Engineer: The target is a DUF3168 domain-containing protein from Gammaproteobacteria.

Target sequence: MLIRPIIQRLEESPVFKTVRFSRDVPELDSFKPNELPAVYLLPAMVRGGNDDGDLTPQQEVTQVYSFCVITAAPTNNGNDEPLAEALDDLRARLFGFQLGPEYAPFSIGDGDLFDFNTRVNAWVESYITRRTYRK

Starting nanobody, numbered sequentially: QVQLVESGGGLVQAGGSLRLSCAASGFTFPPLMMAWYRQAPGKEREWVAAILFFDDRTKYADSVKGRFTISRDNAKNTVYLQMNSLKPEDTAVYYCYVLAARKYWGQGTQVTVSA

Computed backbone of the complex, before any changes:
Amino acid sequence: MLIRPIIQRLEESPVFKTVRFSRDVPELDSFKPNELPAVYLLPAMVRGGNDDGDLTPQQEVTQVYSFCVITAAPTNNGNDEPLAEALDDLRARLFGFQLGPEYAPFSIGDGDLFDFNTRVNAWVESYITRRTYRK
Amino acid sequence: QVQLVESGGGLVQAGGSLRLSCAASGFTFPPLMMAWYRQAPGKEREWVAAILFFDDRTKYADSVKGRFTISRDNAKNTVYLQMNSLKPEDTAVYYCYVLAARKYWGQGTQVTVSA
Repeated sequence: MLIRPIIQRLEESPVFKTVRFSRDVPELDSFKPNELPAVYLLPAMVRGGNDDGDLTPQQEVTQVYSFCVITAAPTNNGNDEPLAEALDDLRARLFGFQLGPEYAPFSIGDGDLFDFNTRVNAWVESYITRRTYRK
Repeated sequence: QVQLVESGGGLVQAGGSLRLSCAASGFTFPPLMMAWYRQAPGKEREWVAAILFFDDRTKYADSVKGRFTISRDNAKNTVYLQMNSLKPEDTAVYYCYVLAARKYWGQGTQVTVSA
């Protein structure tokens, strides 16, 4: 799992105040306004590809990197969209990004609202790459 | 191929209980989240409950909080919805939902609560 290139790329964001790698996302009530928007990189998930019966040893290993994006809830009149802005920035930074020469560029996976209260929203979203191994 | 199979729906009198199950297969990764949604006749599909797989944190819609409990059995890749103190307003098709790299939906199971 390559964490450092992802964290460095996200730390360049003018949108995210907090960029972290963590196994656990903090409870929503623990976030202070000056920490938001925040993005948490979760541990990667890895799947070996099928060996398709090719006589040349080759395998693609799929890696799924998942992110939790935490933003303030919209104001009472609903004129701002802090979650949409943060997600647009995350997607702009990660779509097409390569972790290294042996990695496919990231594609955007699916995402959804994970949790919310009156102060904050939490969204989870996946990004997909493949690493090719050859002999 | 990912498959989601719901079970446990049926007809029950108000005040009764049901337990829904969703068996998930075909994943090589743990999901990020599993959830239940429901859709009553003539209404939009609405979120009911969710469980985050990393820490088993749960979240409930206000309309079901205190009456419904979501849980999972990691060994079986199965999520459950224990529904207690059922009301006629809980009548709906209940859908299992899985968020992983992609979103997956079950075919739904009918829950009918008679007065």

Analyst: All structures and binding effects here come from computation, not measurement.

Engineer: What happens with Leu99→Asn and Arg102→Ser in the binder's CDR3? Both old residues touch target Asp110, and Leu99 also meets Gly111.

Analyst: Predicted binding is far weaker, and no reliable pose emerges. Losing nonpolar bulk and a positive charge beside an acidic strand may both hurt.

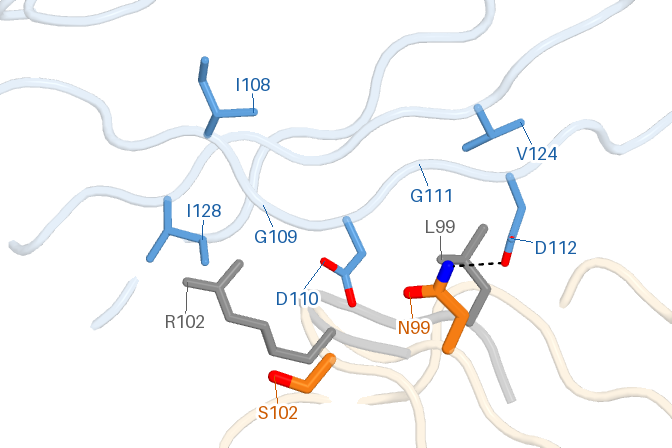
Leu99→Asn and Arg102→Ser near target Asp110 and Gly111, with old side chains gray, new ones orange and target residues blue. Throughout, dashed lines are the polar contacts of just the one model drawn; a bond that most other predictions lack is treated as absent in the text.

Engineer: And Leu32→Trp in CDR1 with Asp55→Glu in CDR2? Leu32 rests on target Ser66 and Val124; Asp55 has no lasting contact.

Analyst: Predicted binding is essentially unchanged. Trp32 adds target Leu42, Met45 and a hydrogen bond to Ser66, but Glu55 sits near target Glu27, where repulsion could cancel any gain.

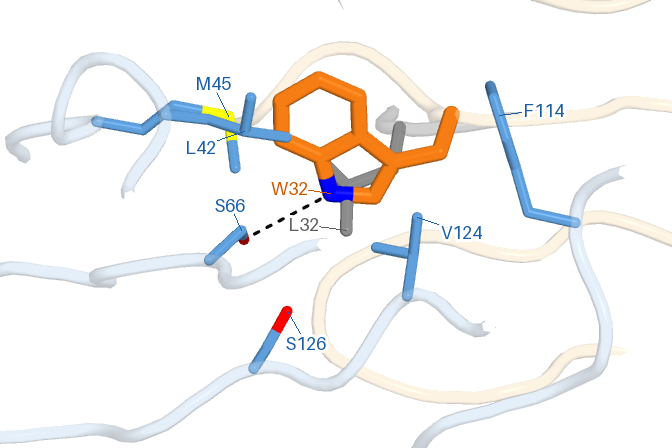
Leu32→Trp with target Leu42, Met45, Ser66 and Val124.

Engineer: What about Thr28→Asp in CDR1 with Leu99→Phe? Thr28 lies against target Arg47, and Leu99 against Asp110 and Gly111.

Analyst: The modelled interface improves, and this design becomes the parent. Asp28 forms a salt bridge with target Arg47, while Phe99 extends to Val124. Charge pairing and wider packing could each contribute.

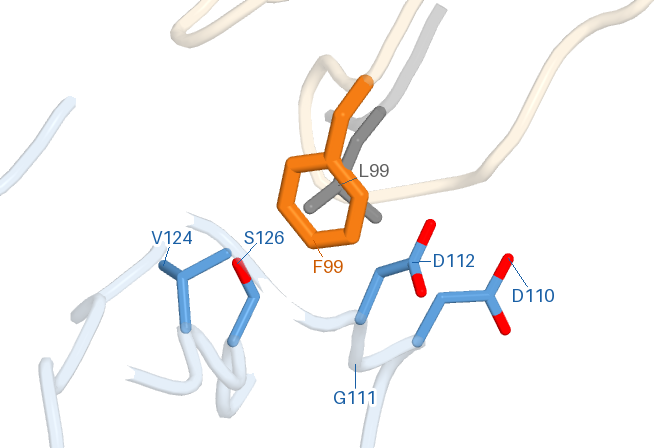
Leu99→Phe with target Asp110, Gly111 and Val124.

Engineer: Next are Leu32→Ser and, in CDR3, Tyr97→Lys. Leu32 now only grazes target Leu42, Ser66, Phe114 and Val124; Tyr97 hydrogen-bonds to Asp112.

Analyst: The calculation strongly disfavors the pair. Lys97 gains a salt bridge with target Asp112, but Ser32 merely brushes Met45. The charge pair probably cannot repay losing a ring and leaving a nonpolar patch uncovered.

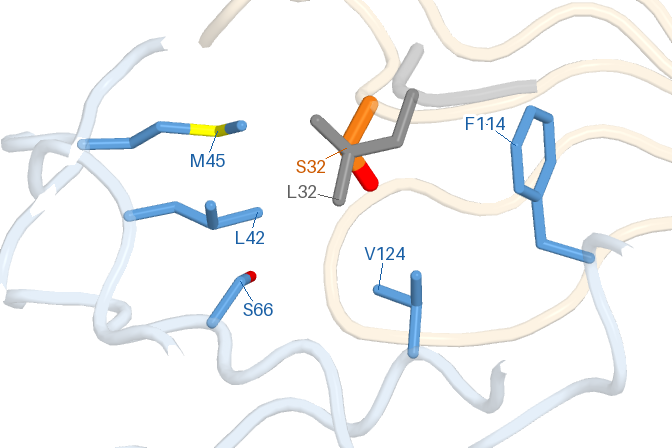
Leu32→Ser with target Leu42, Met45, Phe114 and Val124.

Engineer: Suppose CDR1 takes Leu32→Phe and Met33→Lys. Leu32 has those light contacts, and Met33 leans on target Phe114.

Analyst: Predicted affinity increases, making this the parent. Phe32 settles onto target Met45, Ser66, Phe114 and Val124. Lys33 keeps Phe114, salt-bridges to Asp112 and hydrogen-bonds to the Leu113 backbone. Both seem well matched to their surroundings, so the credit cannot be assigned.

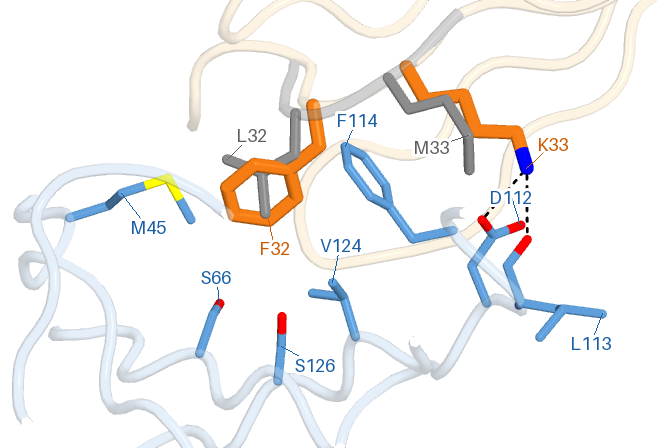
Leu32→Phe and Met33→Lys with target Met45, Asp112, Phe114 and Val124.

Engineer: How does Tyr97→Trp fare alone? The tyrosine both touches and hydrogen-bonds to target Asp112.

Analyst: Predicted binding is reduced. Trp97 still touches that aspartate but loses the hydrogen bond, suggesting that the tyrosine's hydroxyl matters more than ring size.

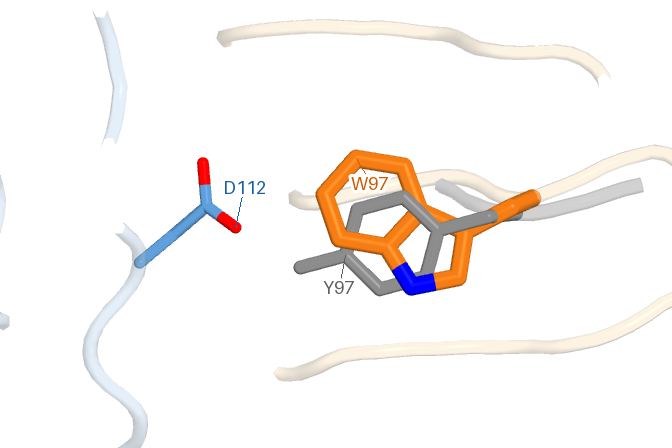
Tyr97→Trp beside target Asp112.

Engineer: What of Asp28→Asn with Phe29→Leu in CDR1? Asp28 pairs with target Arg47, and Phe29 covers Met45, Val46, Arg47, Thr62 and Val64.

Analyst: The modelled interface deteriorates sharply. Neutral Asn28 touches target Arg47 without a salt bridge, and the smaller Leu29 retains only Met45 and Val64. Either loss could matter.

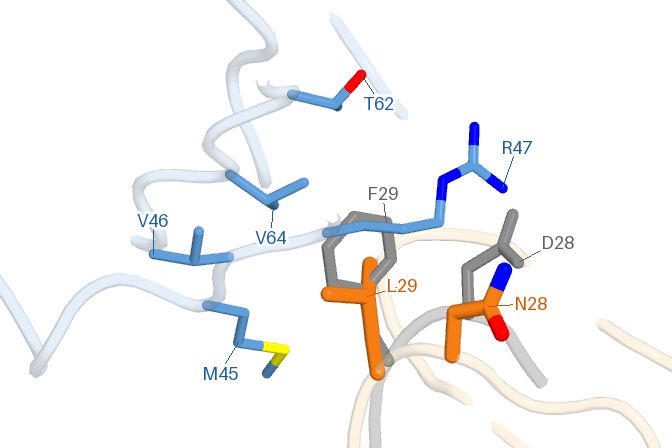
Asp28→Asn and Phe29→Leu with target Met45, Arg47 and Val64.

Engineer: And Asp28→Asn with Pro30→Ala, leaving Phe29 in place? Asp28 has its salt bridge, while Pro30 just skims target Met45.

Analyst: Again, predicted binding is much weaker. The bridge disappears, and Ala30 skims target Met45 as before. The shared edit points to the charge at 28, though losing proline may also loosen CDR1.

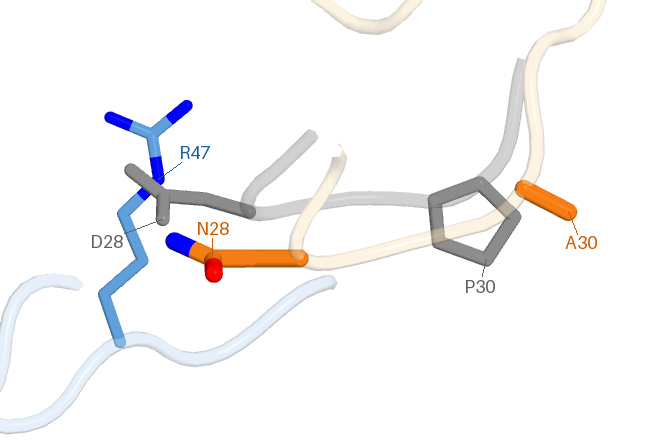
Asp28→Asn and Pro30→Ala near target Arg47, with the old binder overlaid on the new pose.

Engineer: Consider Arg57→Thr in CDR2 and Ala101→Phe in CDR3. Arg57 salt-bridges to target Asp115; Ala101 touches Val64 and shares a backbone hydrogen bond with Asp110.

Analyst: Predicted affinity decreases. Thr57 makes no stable contact, and Phe101 keeps target Val64 but loses the backbone bond. The ring may be too bulky, although the missing salt bridge could also explain it.

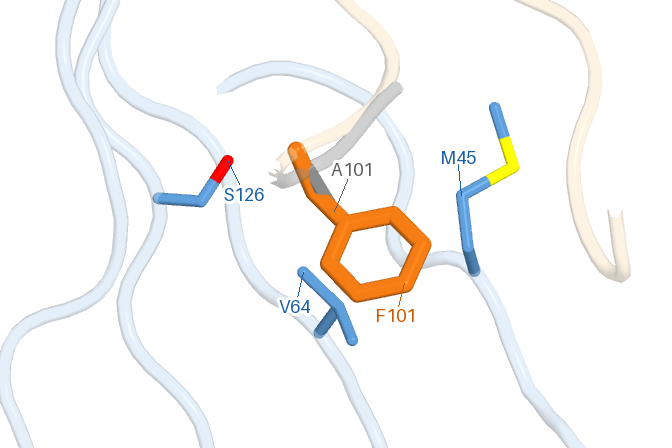
Ala101→Phe with target Met45, Val64 and Ser126.

Engineer: What if Asp28→Thr and Phe99→Leu restore two starting residues? Asp28 pairs with target Arg47; Phe99 spans Asp110, Gly111, Asp112 and Val124.

Analyst: This is disfavored by the calculation. Thr28 cannot form the salt bridge, Leu99 touches only target Asp112, and binder Lys33 loses its bridge to that residue. The phenylalanine may help position its neighbors.

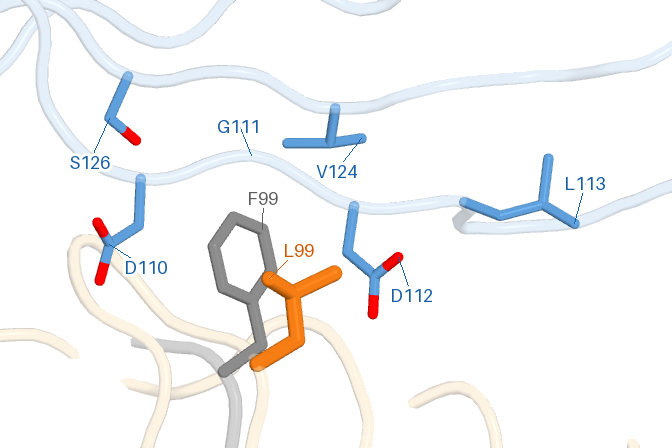
Phe99→Leu with target Asp110, Gly111, Asp112 and Val124.

Engineer: Then Phe99→Leu with Ala101→Val? Phe99 has those four contacts, and Ala101 meets target Val64 and the Asp110 backbone.

Analyst: Predicted affinity stays about level, so the parent stands. Val101 keeps the backbone bond and adds target Ser126 and Ile128, while Leu99 again covers less and binder Lys33 loses its bridge. A gain may be offsetting a loss.

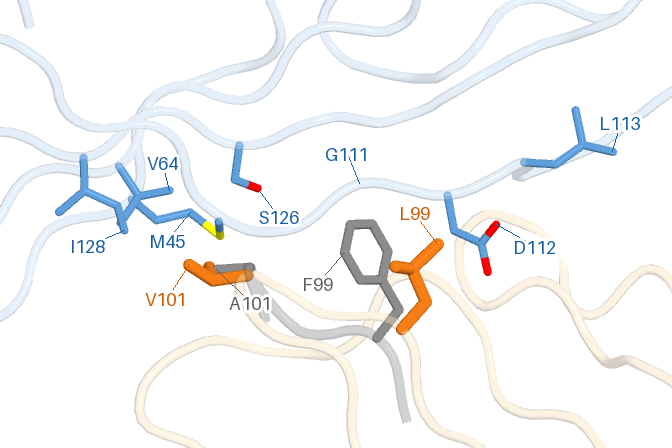
Phe99→Leu and Ala101→Val with target Val64, Asp112, Ser126 and Ile128.

Engineer: What does Pro30→Gly do by itself? The proline has only that glancing contact with target Met45.

Analyst: Predicted binding is weaker. Gly30 grazes the same residue, so contacts don't explain it. Proline's rigidity may hold CDR1 in shape.

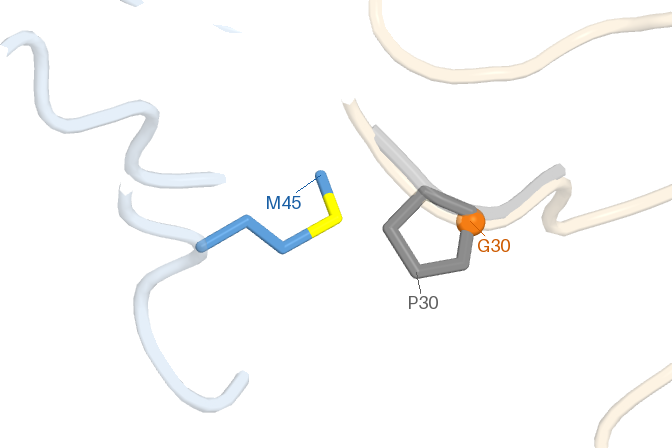
Pro30→Gly beside target Met45.

Engineer: How about Lys59→Trp in CDR2 with Phe99→Met? Lys59 salt-bridges to target Asp115 and hydrogen-bonds to the Phe116 backbone; Phe99 covers Asp110 through Asp112, plus Val124.

Analyst: Predicted affinity falls steeply, with no dependable pose. Tryptophan cannot replace the charge pairing, and flexible methionine may cover the strand less well than a flat ring.

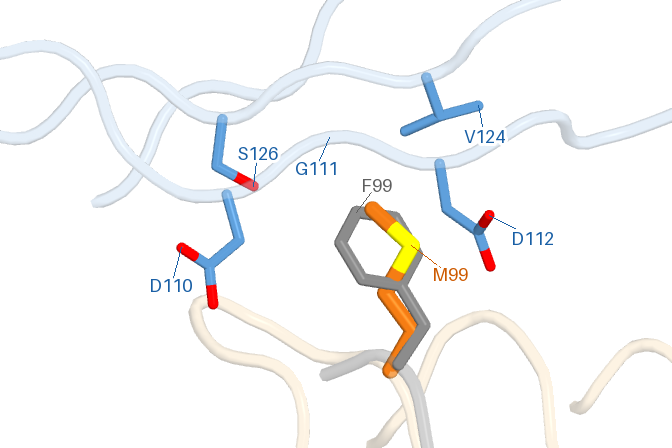
Phe99→Met with target Asp110, Gly111, Asp112 and Val124.

Engineer: And Phe32→Tyr with Leu52→Gly in CDR2? Phe32 contacts target Met45, Ser66, Phe114 and Val124; Leu52 lies on Phe114 and Asp115.

Analyst: The calculation disfavors this heavily and leaves the pose uncertain. Glycine may open a gap over target Phe114, and the added hydroxyl may suit the mostly nonpolar patch poorly.

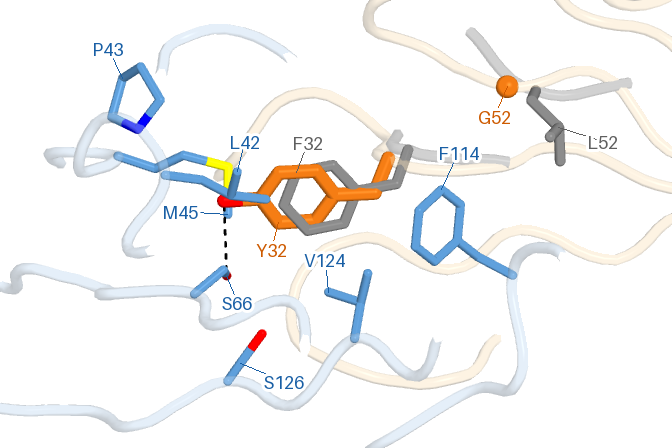
Phe32→Tyr and Leu52→Gly with target Met45, Ser66, Phe114 and Val124.

Engineer: Take Ala101→Met and Lys103→Gln in CDR3. Ala101 touches target Val64, both hydrogen-bond to Asp110 through their backbones, and Lys103 also bonds to the Gly111 backbone.

Analyst: The modelled interface deteriorates. Those bonds survive and Met101 adds target Ser126 and Ile128, so the contacts offer no explanation. Removing positive charge near the aspartates, or confining a flexible methionine, may be costly.

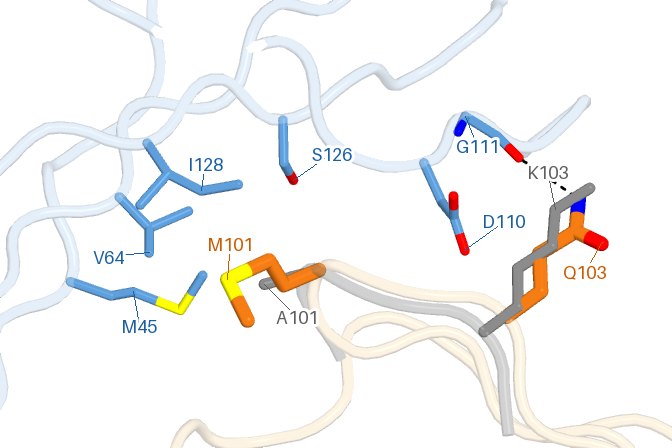
Ala101→Met and Lys103→Gln with target Val64, Asp110, Gly111 and Ile128.

Engineer: What comes of Phe29→Trp with Tyr97→Ile? Phe29 covers target Met45 through Arg47, Thr62 and Val64; Tyr97 hydrogen-bonds to Asp112.

Analyst: Predicted binding is greatly reduced, and no convincing pose is found. Isoleucine cannot supply that bond, and tryptophan may overfill the site at 29.

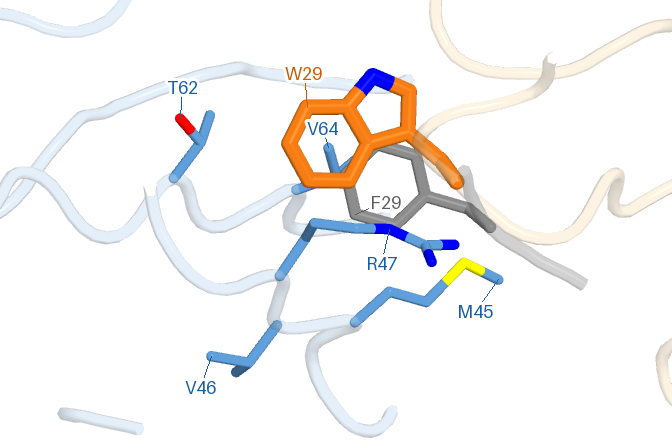
Phe29→Trp with target Met45, Arg47, Thr62 and Val64.

Engineer: And Tyr97→Ile with Arg102→Lys? Tyr97 bonds to target Asp112, and Arg102 rests against Asp110.

Analyst: The modelled interface deteriorates badly, and the binder adopts a different pose. Ile97 has no consistent contact, and Lys102 lies on target Asp112. Every design replacing Tyr97 loses ground, suggesting it helps anchor the binder.

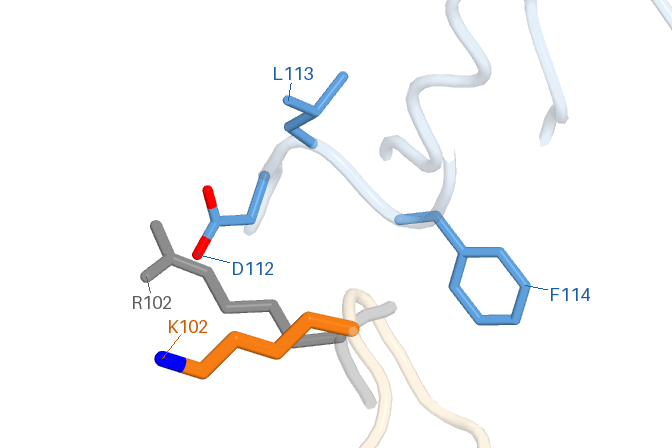
Arg102→Lys near target Asp112 and Phe114, with the old binder overlaid on the new pose.

Engineer: What about Ala101→Val alone? The alanine touches target Val64 and bonds to the Asp110 backbone.

Analyst: Predicted binding is stronger, and the edit is kept. Val101 preserves both contacts and reaches target Ile128, probably filling a small nonpolar space. This also suggests that Phe99→Leu masked its benefit earlier.

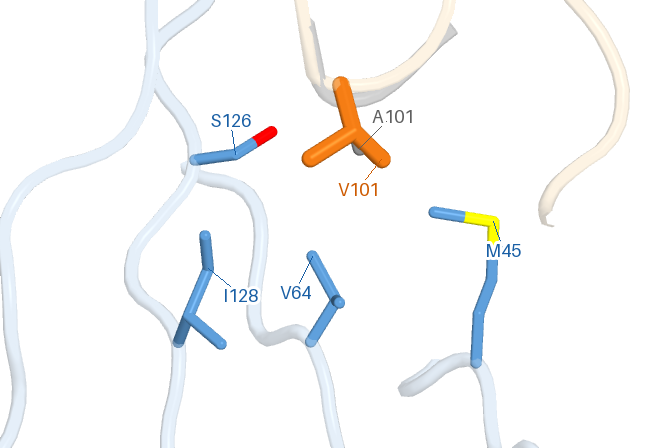
Ala101→Val with target Met45, Val64, Ser126 and Ile128.

Engineer: Which design is best overall?

Analyst: This last one, carrying Thr28→Asp, Leu32→Phe, Met33→Lys, Leu99→Phe and Ala101→Val. Its predicted binding is far stronger than the starting nanobody's, with a confidently modelled interface.

Final sequence: QVQLVESGGGLVQAGGSLRLSCAASGFDFPPFKMAWYRQAPGKEREWVAAILFFDDRTKYADSVKGRFTISRDNAKNTVYLQMNSLKPEDTAVYYCYVFAVRKYWGQGTQVTVSA

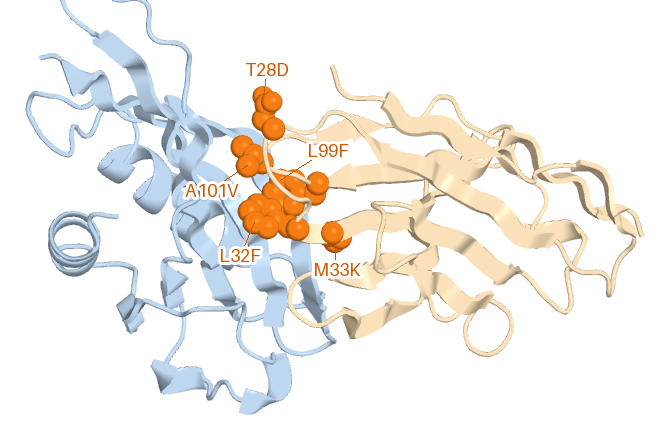
The final complex, with the target pale blue, the binder pale orange and side chains that differ from the start as orange spheres.

Engineer: What does this target want from a binder?

Analyst: The predictions favor nonpolar packing across its strands, bordered by complementary charges. Phenylalanines at binder positions 29, 32 and 99 cover target Met45, Val64 and Val124, Leu52 covers Phe114, and a compact valine at 101 reaches Ile128 while keeping the backbone bond to Asp110.

They also favor an acid at binder position 28 facing target Arg47, and basic residues facing the target's aspartates: Lys33 for Asp112, Arg57 and Lys59 for Asp115, and Arg102 and Lys103 near Asp110. Binder Tyr97 supplies a hydroxyl to target Asp112, and Pro30 probably braces CDR1.

The calculations argue against replacing Tyr97 or Pro30. With less certainty, since those edits came in pairs, they disfavor neutralizing the charges, shrinking the nonpolar side chains, or adding too much bulk at binder positions 29 and 101.